Point mutations in a minibinder designed against a streptococcal bS18 alanine N-acetyltransferase

The surface covered by the binder comprised a helix and its adjoining loop, part of a β-sheet, and a tyrosine-bearing loop of the Streptococcus [ribosomal protein bS18]-alanine N-acetyltransferase. It presented hydrophobic side chains among both acidic and basic ones. All structures and binding outcomes described here were computed by a predictive model, not measured.

Target sequence: MSPLTSQEVYSFLSQVYPSGSPWTEAMIARDLEREDTHFWTVYQGAVLAALCVVQDLAGEQEILQLGVLPAYRGQGLARDLLLSLPGGEPYFLEVRESNQAARRLYESIGFVELGRRPNYYQNPKEDAVLMKGDLHGREDHSGL

Starting binder sequence (78 residues): MIIIEILLPDGEEIEVEIDEDDLEDGIVEVTVENEDGEEYDLTIEFPDDDWARVTSDNFQAHSRNLGGRYIFRFALIL

The two are predicted to dock like this:
């Protein structure tokens, strides 16, 4: 199995975002080397079908990217990725106020709104909803 | 002192210390330099005590307040 490459991630993000990847390939390459940044993936055959990028920011887990290739949407891959993340610490994210599908997904697995950040997004200008979730991870023998 | 960590668009990471006394209405402008001597003029805004944003040309980043530390990674403004 080949390691995930910055070019592979860049290509993935370019397909997920209509306007192209918000991150440069150089930034992705740096993130792949960081000990505090983890790339969680779902492959369908040889295709990187879903990606979640998480960064530990001073003991708090930030979800920086969560995406599914258009052809693989509607199969629960994003939910599966989120539910597979390590538990025990809270996760934080921002999402466009208008992105009802993503917000419903996050709410369905226990994320709650903490607040709004005005004019956080551009093109178009839009507020972000800040959300926090306590995830329990996989392989928990607590009976949950 | 406010600690700013920034992942630049060229993949280089830098750290900047901001004296809180230099803020005017929650805003400070600073210039930083990468290893190649390229300059980035940063506008750093603290809209409240929970988060901050930084802008430079067509890139921006946001960070939560992490105990007086902010961690930014630039993204192209699309």
């Amino acid at each position: 199995m080949s390691p995930l490459t910055s070019q592979e991630v860049y290509s993935f993000l370019s397909q997920v975002y209509p306007s192209g990847s918000p991150w440069t390939e150089a930034m992705i390459a740096r993130d792949l080397e960081r000990e505090d940044t983890h790339f969680w993936t779902v492959y369908q055959g040889a295709v990187l079908a879903a990606l979640c990028v998480v960064q530990d920011l001073a003991g708090e887990q930030e979800i920086l990217q969560l995406g599914v290739l258009p052809a693989y949407r509607g199969q629960g891959l994003a939910r599966d990725l989120l539910l597979s993340l390590p538990g025990g610490e809270p996760y934080f994210l921002e999402v466009r106020e208008s992105n009802q599908a993503a917000r419903r997904l996050y709410e369905s697995i226990g994320f709650v709104e903490l607040g709004r950040r005005p004019n956080y997004y551009q093109n178009p200008k839009e507020d972000a909803v800040l959300m926090k979730g306590d995830l329990h991870g996989r392989e928990d023998h607590s009976g949950l | 002192m406010i600690i700013i960590e920034i992942l630049l668009p060229d993949g280089e990471e830098i750290e900047v210390e901001i004296d809180e006394d230099d803020l005017e209405d929650g805003i400070v402008e600073v210039t930083v330099e990468n290893e190649d001597g390229e300059e980035y003029d940063l506008t750093i805004e603290f809209p409240d005590d929970d988060w901050a944003r930084v802008t430079s040309d067509n890139f921006q980043a946001h960070s939560r307040n992490l105990g007086g530390r902010y961690i930014f990674r630039f993204a192209l403004i699309l």

Each design introduced one mutation into the incumbent, meaning the best binder up to that point, and was compared with it. Mutated positions always refer to the binder.

Design 1. E to V at position 13 replaced a strand glutamate that lay against target R30 and formed salt bridges with R30 and R34. The mutation was predicted to be beneficial and was carried forward. Valine still packed on R30, while binder E5 took up a salt bridge with R34. A compact, β-branched residue probably suited the strand, with E5 compensating for the lost charge pairing.

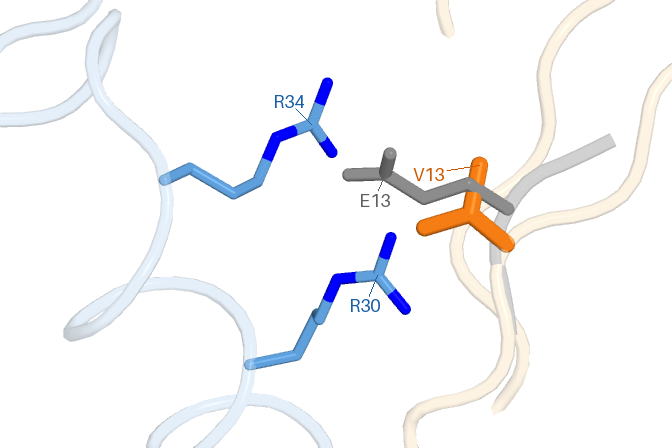
E to V at position 13 beside target R30 and R34, with the old side chain gray, the new one orange and target residues blue. The close-ups each come from a single predicted structure, whose polar contacts are dashed; only those that persist from model to model count as bonds in the text.

Design 2. R to Q at position 73 removed an arginine that packed on target W23 and L64, hydrogen-bonded to Q55 and formed a salt bridge with D31, despite lying near the like-charged R34. The design scored far below the incumbent, and no reliable binding pose emerged. Glutamine, shorter and neutral, presumably could not combine arginine's hydrophobic reach with its charge pairing.

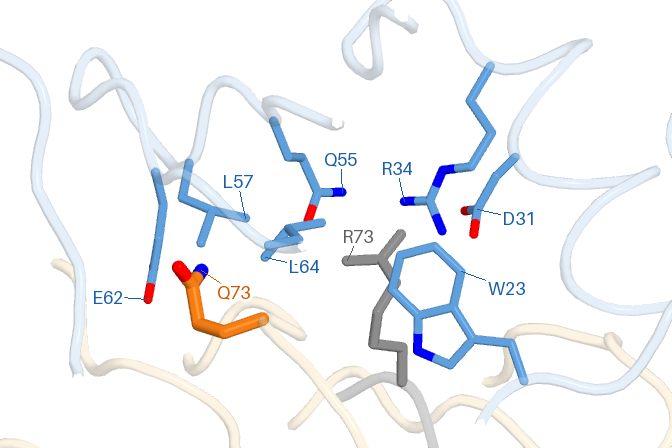
R to Q at position 73, overlaid on the earlier pose, among target W23, D31, R34, Q55 and L64.

Design 3. H to N at position 62 altered a strand residue that rested on target Y120 and hydrogen-bonded to its backbone. The change was predicted to be neutral. Asparagine preserved both interactions, suggesting that an amide could stand in for the imidazole ring.

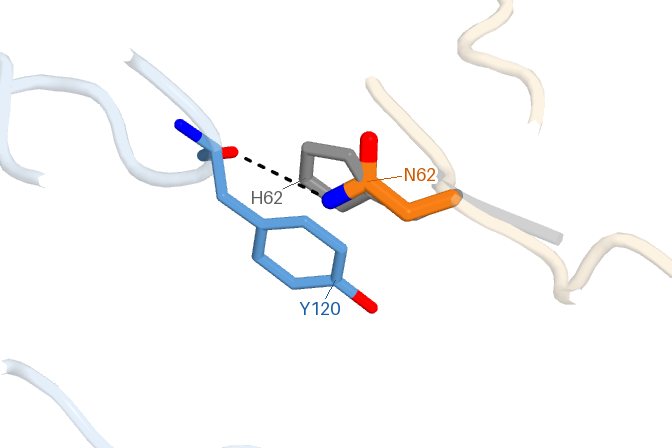
H to N at position 62 beside target Y120.

Design 4. A to S at position 75 added a hydroxyl to a loop residue lying against target P22. The calculation had no clear preference, so alanine stayed. Serine kept the P22 contact and gained a hydrogen bond to target W23, perhaps only enough to repay the cost of desolvating its hydroxyl.

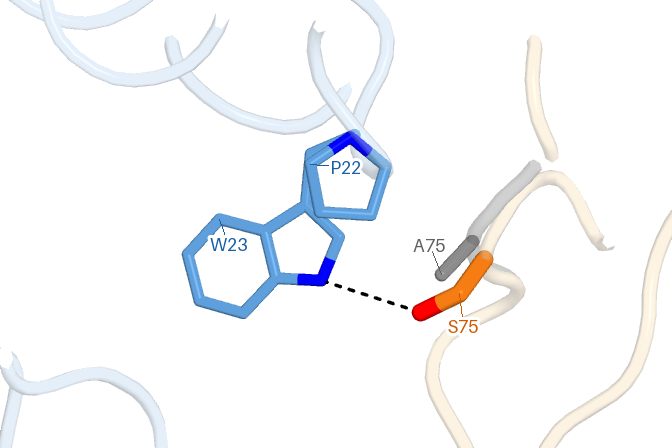
A to S at position 75 beside target P22 and W23.

Design 5. G to Y at position 11 put an aromatic ring on a strand position that had only grazed target A26, M27 and R30. It was strongly disfavored by the calculation, which could no longer place the binder with confidence. Glycine probably allowed a close approach to the target helix, or a backbone conformation, that tyrosine could not accommodate.

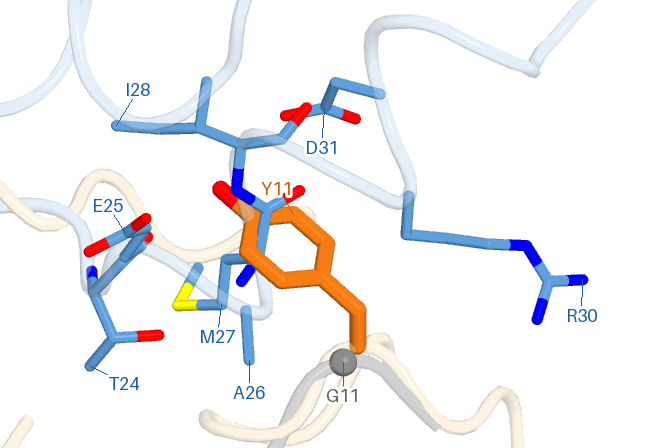
G to Y at position 11, overlaid on the earlier pose, near target A26, M27 and R30.

Design 6. L to Y at position 78 changed the C-terminal residue, which packed on target S19. The design scored about level with the incumbent and was not retained. Tyrosine also lay on S19, although binder I71 lost its packing on target L57. The chain end apparently had room for a ring but little use for one.

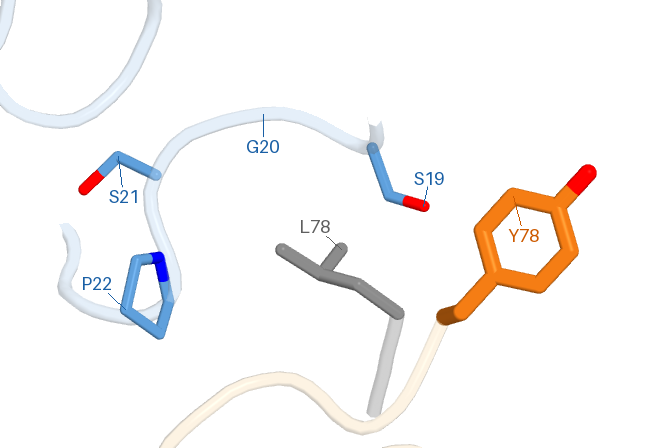
L to Y at position 78 beside the target loop from S19 to P22.

Design 7. R to I at position 64 replaced a strand arginine that, in the incumbent, made only light contact with target E60, E62, F92, E94, R117 and L130. The modelled interaction got weaker. Isoleucine found no consistent partner and the pose shifted, separating binder R73, L76 and L78 from target W23, P22 and S19, respectively. A long cation near the glutamates may have helped orient the binder even without tight contacts.

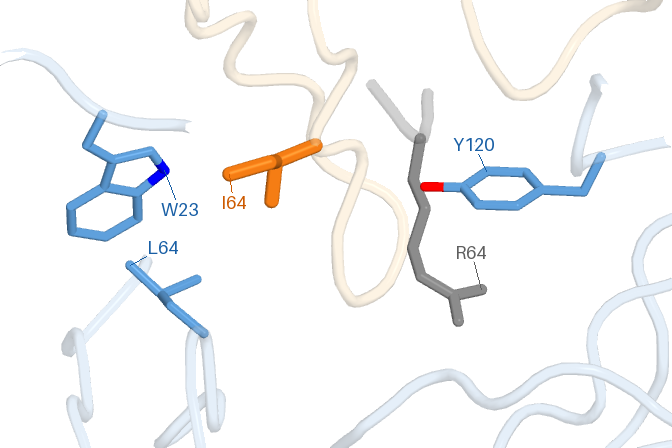
R to I at position 64, with the old binder overlaid on the new pose, and target W23, L64 and Y120.

Design 8. Q to E at position 60 placed a negative charge on a strand residue that leaned on target Q122. The predicted effect was neutral. Glutamate, similar in shape, maintained that contact and found no charged partner. Binder I71 and L78 lost their packing on target L57 and S19 without evident cost.

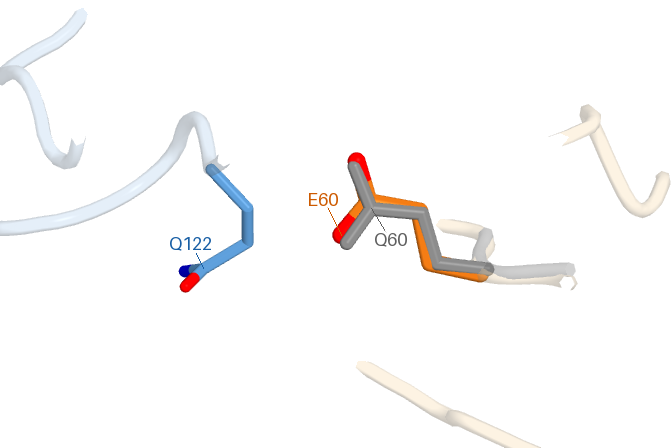
Q to E at position 60 beside target Q122.

Design 9. L to H at position 78 offered a polar ring in place of the leucine on target S19. The design was neither superior nor inferior by the score. Histidine packed on S19 and hydrogen-bonded to its backbone, while its own backbone bonded to target N123. At a chain end, such bonds may have been worth little more than bonds to water.

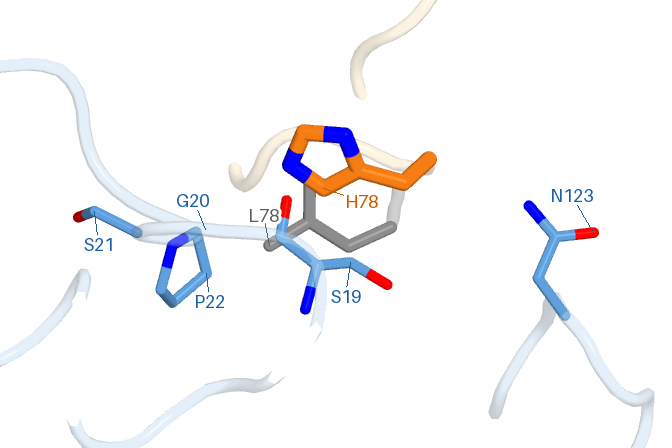
L to H at position 78 with target S19, P22 and N123.

Design 10. I to V at position 77 shortened a loop residue in marginal contact with target N123. The modelled interaction was essentially unchanged, and isoleucine was kept. Valine settled against target Q122, and the missing methyl group seemed to matter little.

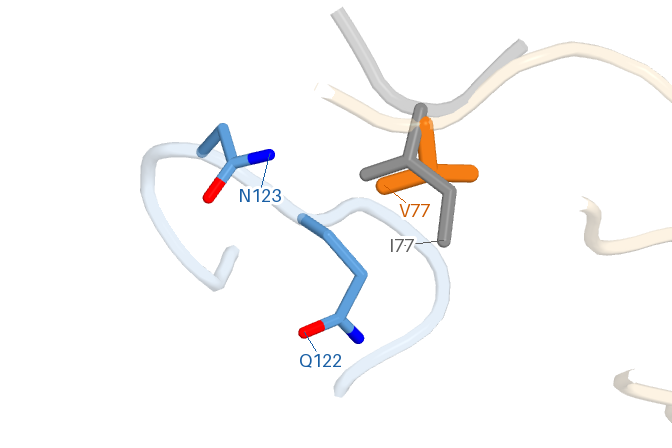
I to V at position 77 beside target Q122 and N123.

Design 11. F to L at position 74 removed a loop aromatic that brushed target P22, W23 and M27. The design scored far above the incumbent and replaced it. Leucine itself only skimmed M27, but the neighboring binder R73 gained packing on target D31 and a hydrogen bond to T37. The benefit was therefore probably indirect, with the smaller side chain letting R73 seat more fully.

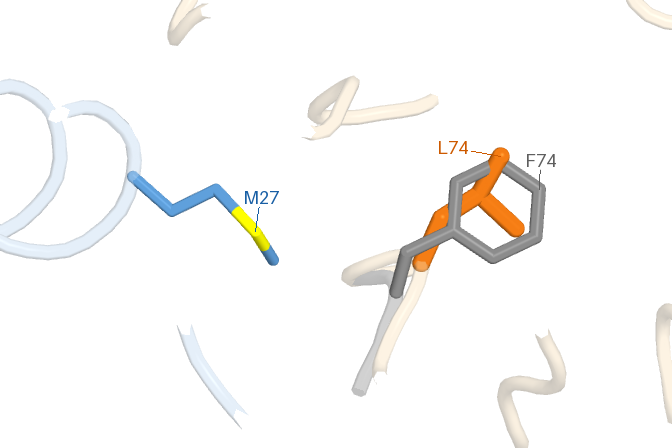
F to L at position 74 beside target M27.

Design 12. D to Y at position 10 exchanged a loop aspartate that scarcely reached target A26. The mutation was predicted to be strongly deleterious. Tyrosine engaged A26 no better. Binder R73 gained packing on target M27 but lost its hydrogen bonds to T37 and Q55, and binder L76 lost its backbone bond to target P22. Aspartate often stabilizes turns, so a distorted loop could have caused these distant losses.

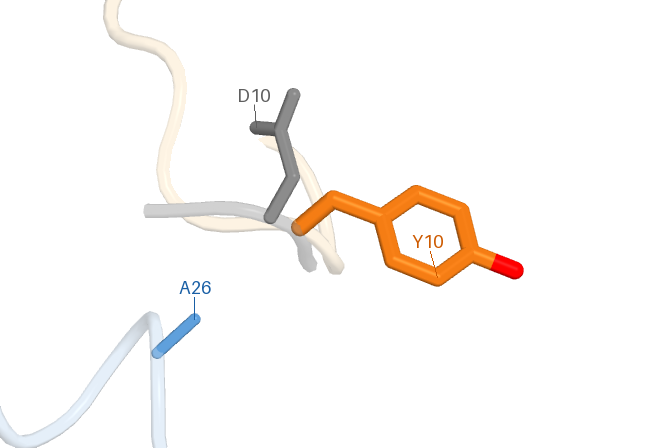
D to Y at position 10 near target A26.

Design 13. L to K at position 66 introduced a positive charge into a loop lying loosely against target Q55, L57, A58 and E60. The design was superior by the score and became the incumbent. Lysine packed on L57 and formed a salt bridge with target E62, while binder R64 lost its own bridge to E62 and binder R73 its bond to target Q55. An aliphatic stem with a charged tip appeared to match this mixed hydrophobic and acidic patch.

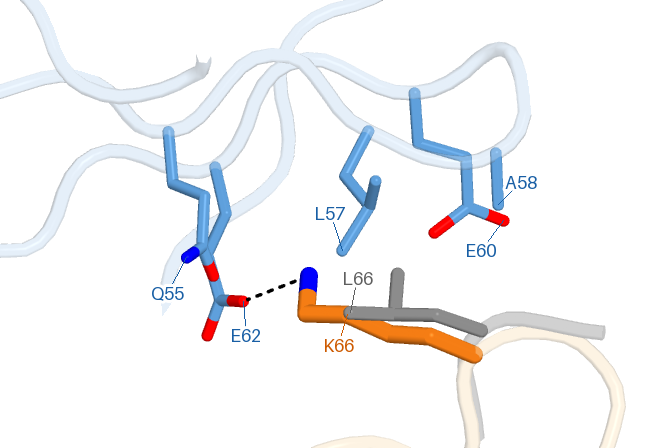
L to K at position 66 among target Q55, L57, A58, E60 and E62.

Design 14. H to K at position 62 substituted a flexible cation for the histidine that packed on target Y120 and bonded to its backbone. The calculation rated the two about equally. Lysine reproduced both interactions, as asparagine had, and binder R64 gained a salt bridge with target E94. The position seemed to accept varied hydrogen-bond donors, and histidine was retained.

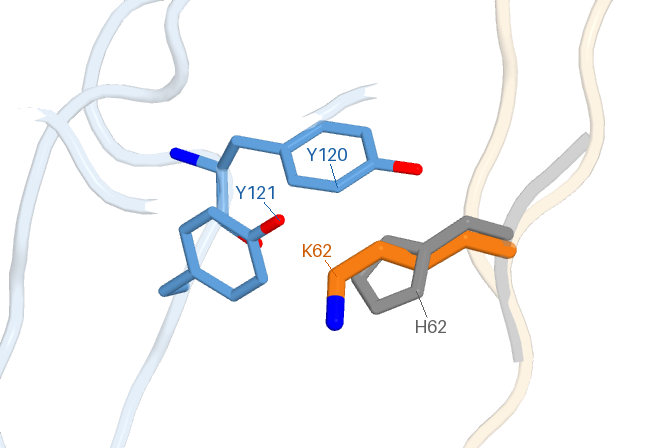
H to K at position 62 beside target Y120 and Y121.

Design 15. I to V at position 71 trimmed a strand residue that packed on target L57. The design scored on a par with the incumbent and was not adopted. Valine made only glancing contact with target R34, Q55 and L57, implying that close packing from this position contributed little.

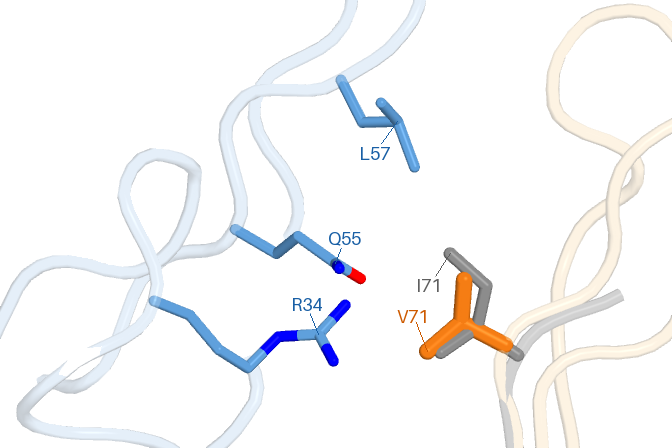
I to V at position 71 near target R34, Q55 and L57.

Design 16. Q to E at position 60 was tested again, now in an incumbent whose glutamine hardly met target Q122. It was once more predicted to be neutral. Glutamate packed on Q122, but neither the closer contact nor the charge brought a discernible advantage.

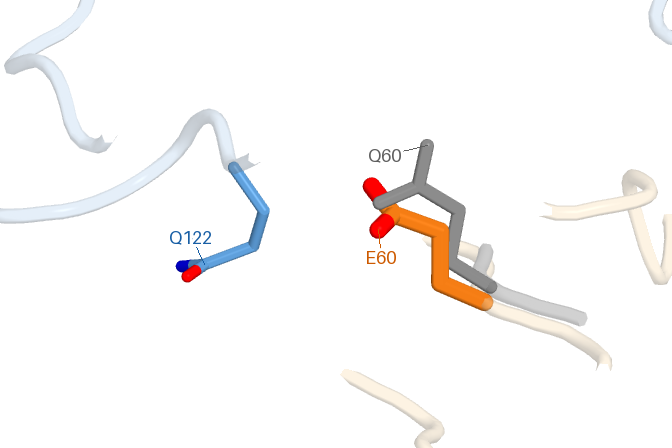
Q to E at position 60, in the later background, beside target Q122.

Design 17. R to F at position 53 replaced a strand arginine that hydrogen-bonded to the backbone of target N119. The modelled interaction became much weaker. Phenylalanine made no lasting target contact, and binder R64 no longer packed on target E62 or lay near R117. Lacking a side-chain donor, phenylalanine probably left this target loop less securely held.

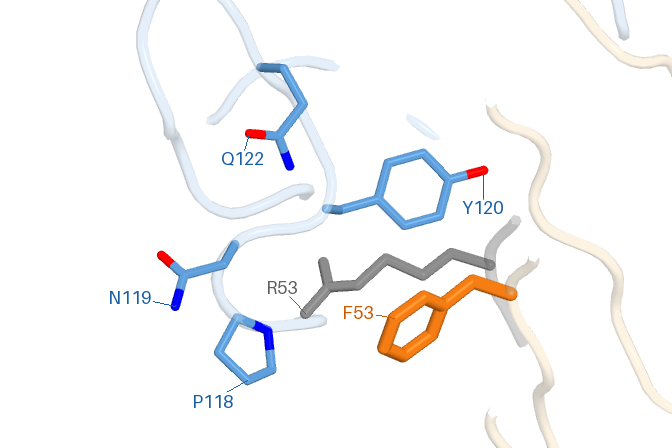
R to F at position 53 with target P118, N119, Y120 and Q122.

Design 18. L to I at position 78 moved the branch point of the terminal side chain resting on target S19. The calculation neither favored nor disfavored it. Isoleucine only brushed target S19 and N123, consistent with the tolerance already seen for tyrosine and histidine.

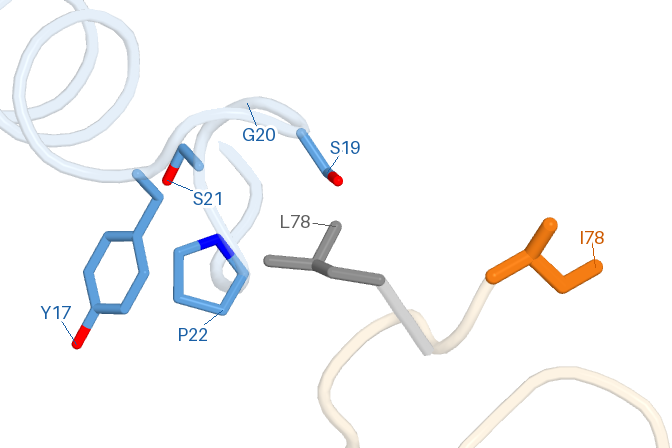
L to I at position 78 near target Y17 and the loop from S19 to P22.

Design 19. V to W at position 13 enlarged the strand residue packed on target R30. The design was inferior by the score, and valine was kept. Tryptophan lay against both R30 and R34, so its contacts alone did not explain the decline. As in the comparison with glutamate, the compact valine may have fitted the strand better.

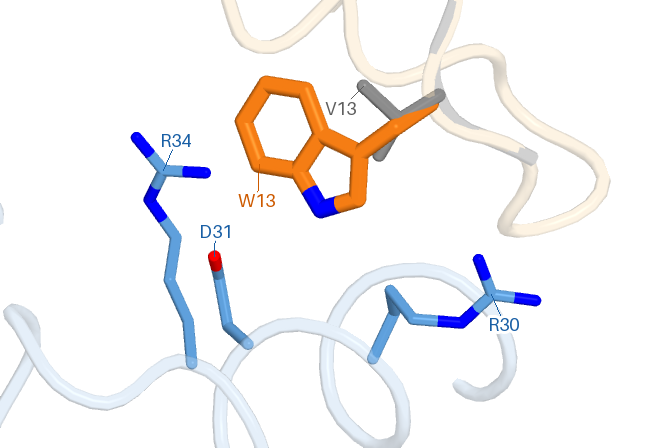
V to W at position 13 beside target R30, D31 and R34.

The best binder overall was design 13, which combined E to V at position 13, F to L at position 74 and L to K at position 66. It scored far above the starting binder, and its interface was predicted with confidence.

Final binder sequence: MIIIEILLPDGEVIEVEIDEDDLEDGIVEVTVENEDGEEYDLTIEFPDDDWARVTSDNFQAHSRNKGGRYIFRLALIL

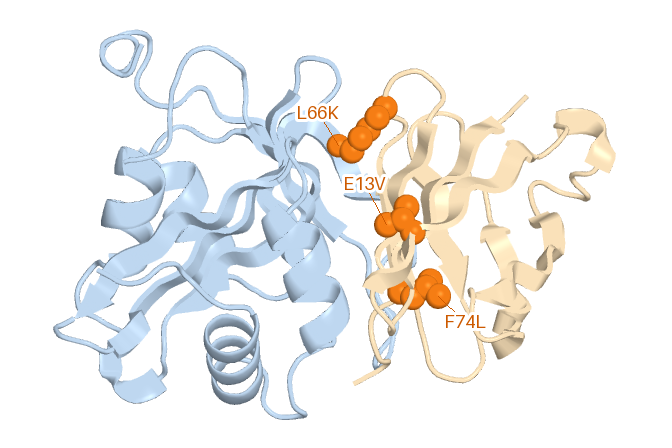
The final complex, with the target pale blue, the binder pale orange and side chains differing from the start shown as orange spheres.

The predictions favored a binder with long, basic side chains at several anchoring positions. Binder R73 packed on target W23 and L64, paired with D31 and hydrogen-bonded to T37, and did best with leucine rather than phenylalanine beside it at position 74. Binder R64 and K66 met the acidic E60 and E62 of the target while packing on F92 and L57. Binder R53 donated a hydrogen bond to the backbone of target N119. Nearby, histidine, asparagine or lysine at position 62 could each bond to target Y120.

Along the target helix, the calculation preferred a compact binder surface, with valine at position 13 against R30, glycine at position 11 and aspartate in the loop at position 10. Binder L7 on target M27 and R30, E5 on R34, W51 on R117 and Y120, and backbone bonds from P9 and L76 to T24 and P22 also supported the modelled interface, although these residues were not mutated. Positions 60, 71, 75, 77 and 78 tolerated the substitutions tried without a predicted gain. The changes to avoid, by these predictions, were bulky aromatics at positions 10, 11 and 13 and uncharged replacements for the arginines at positions 53, 64 and 73.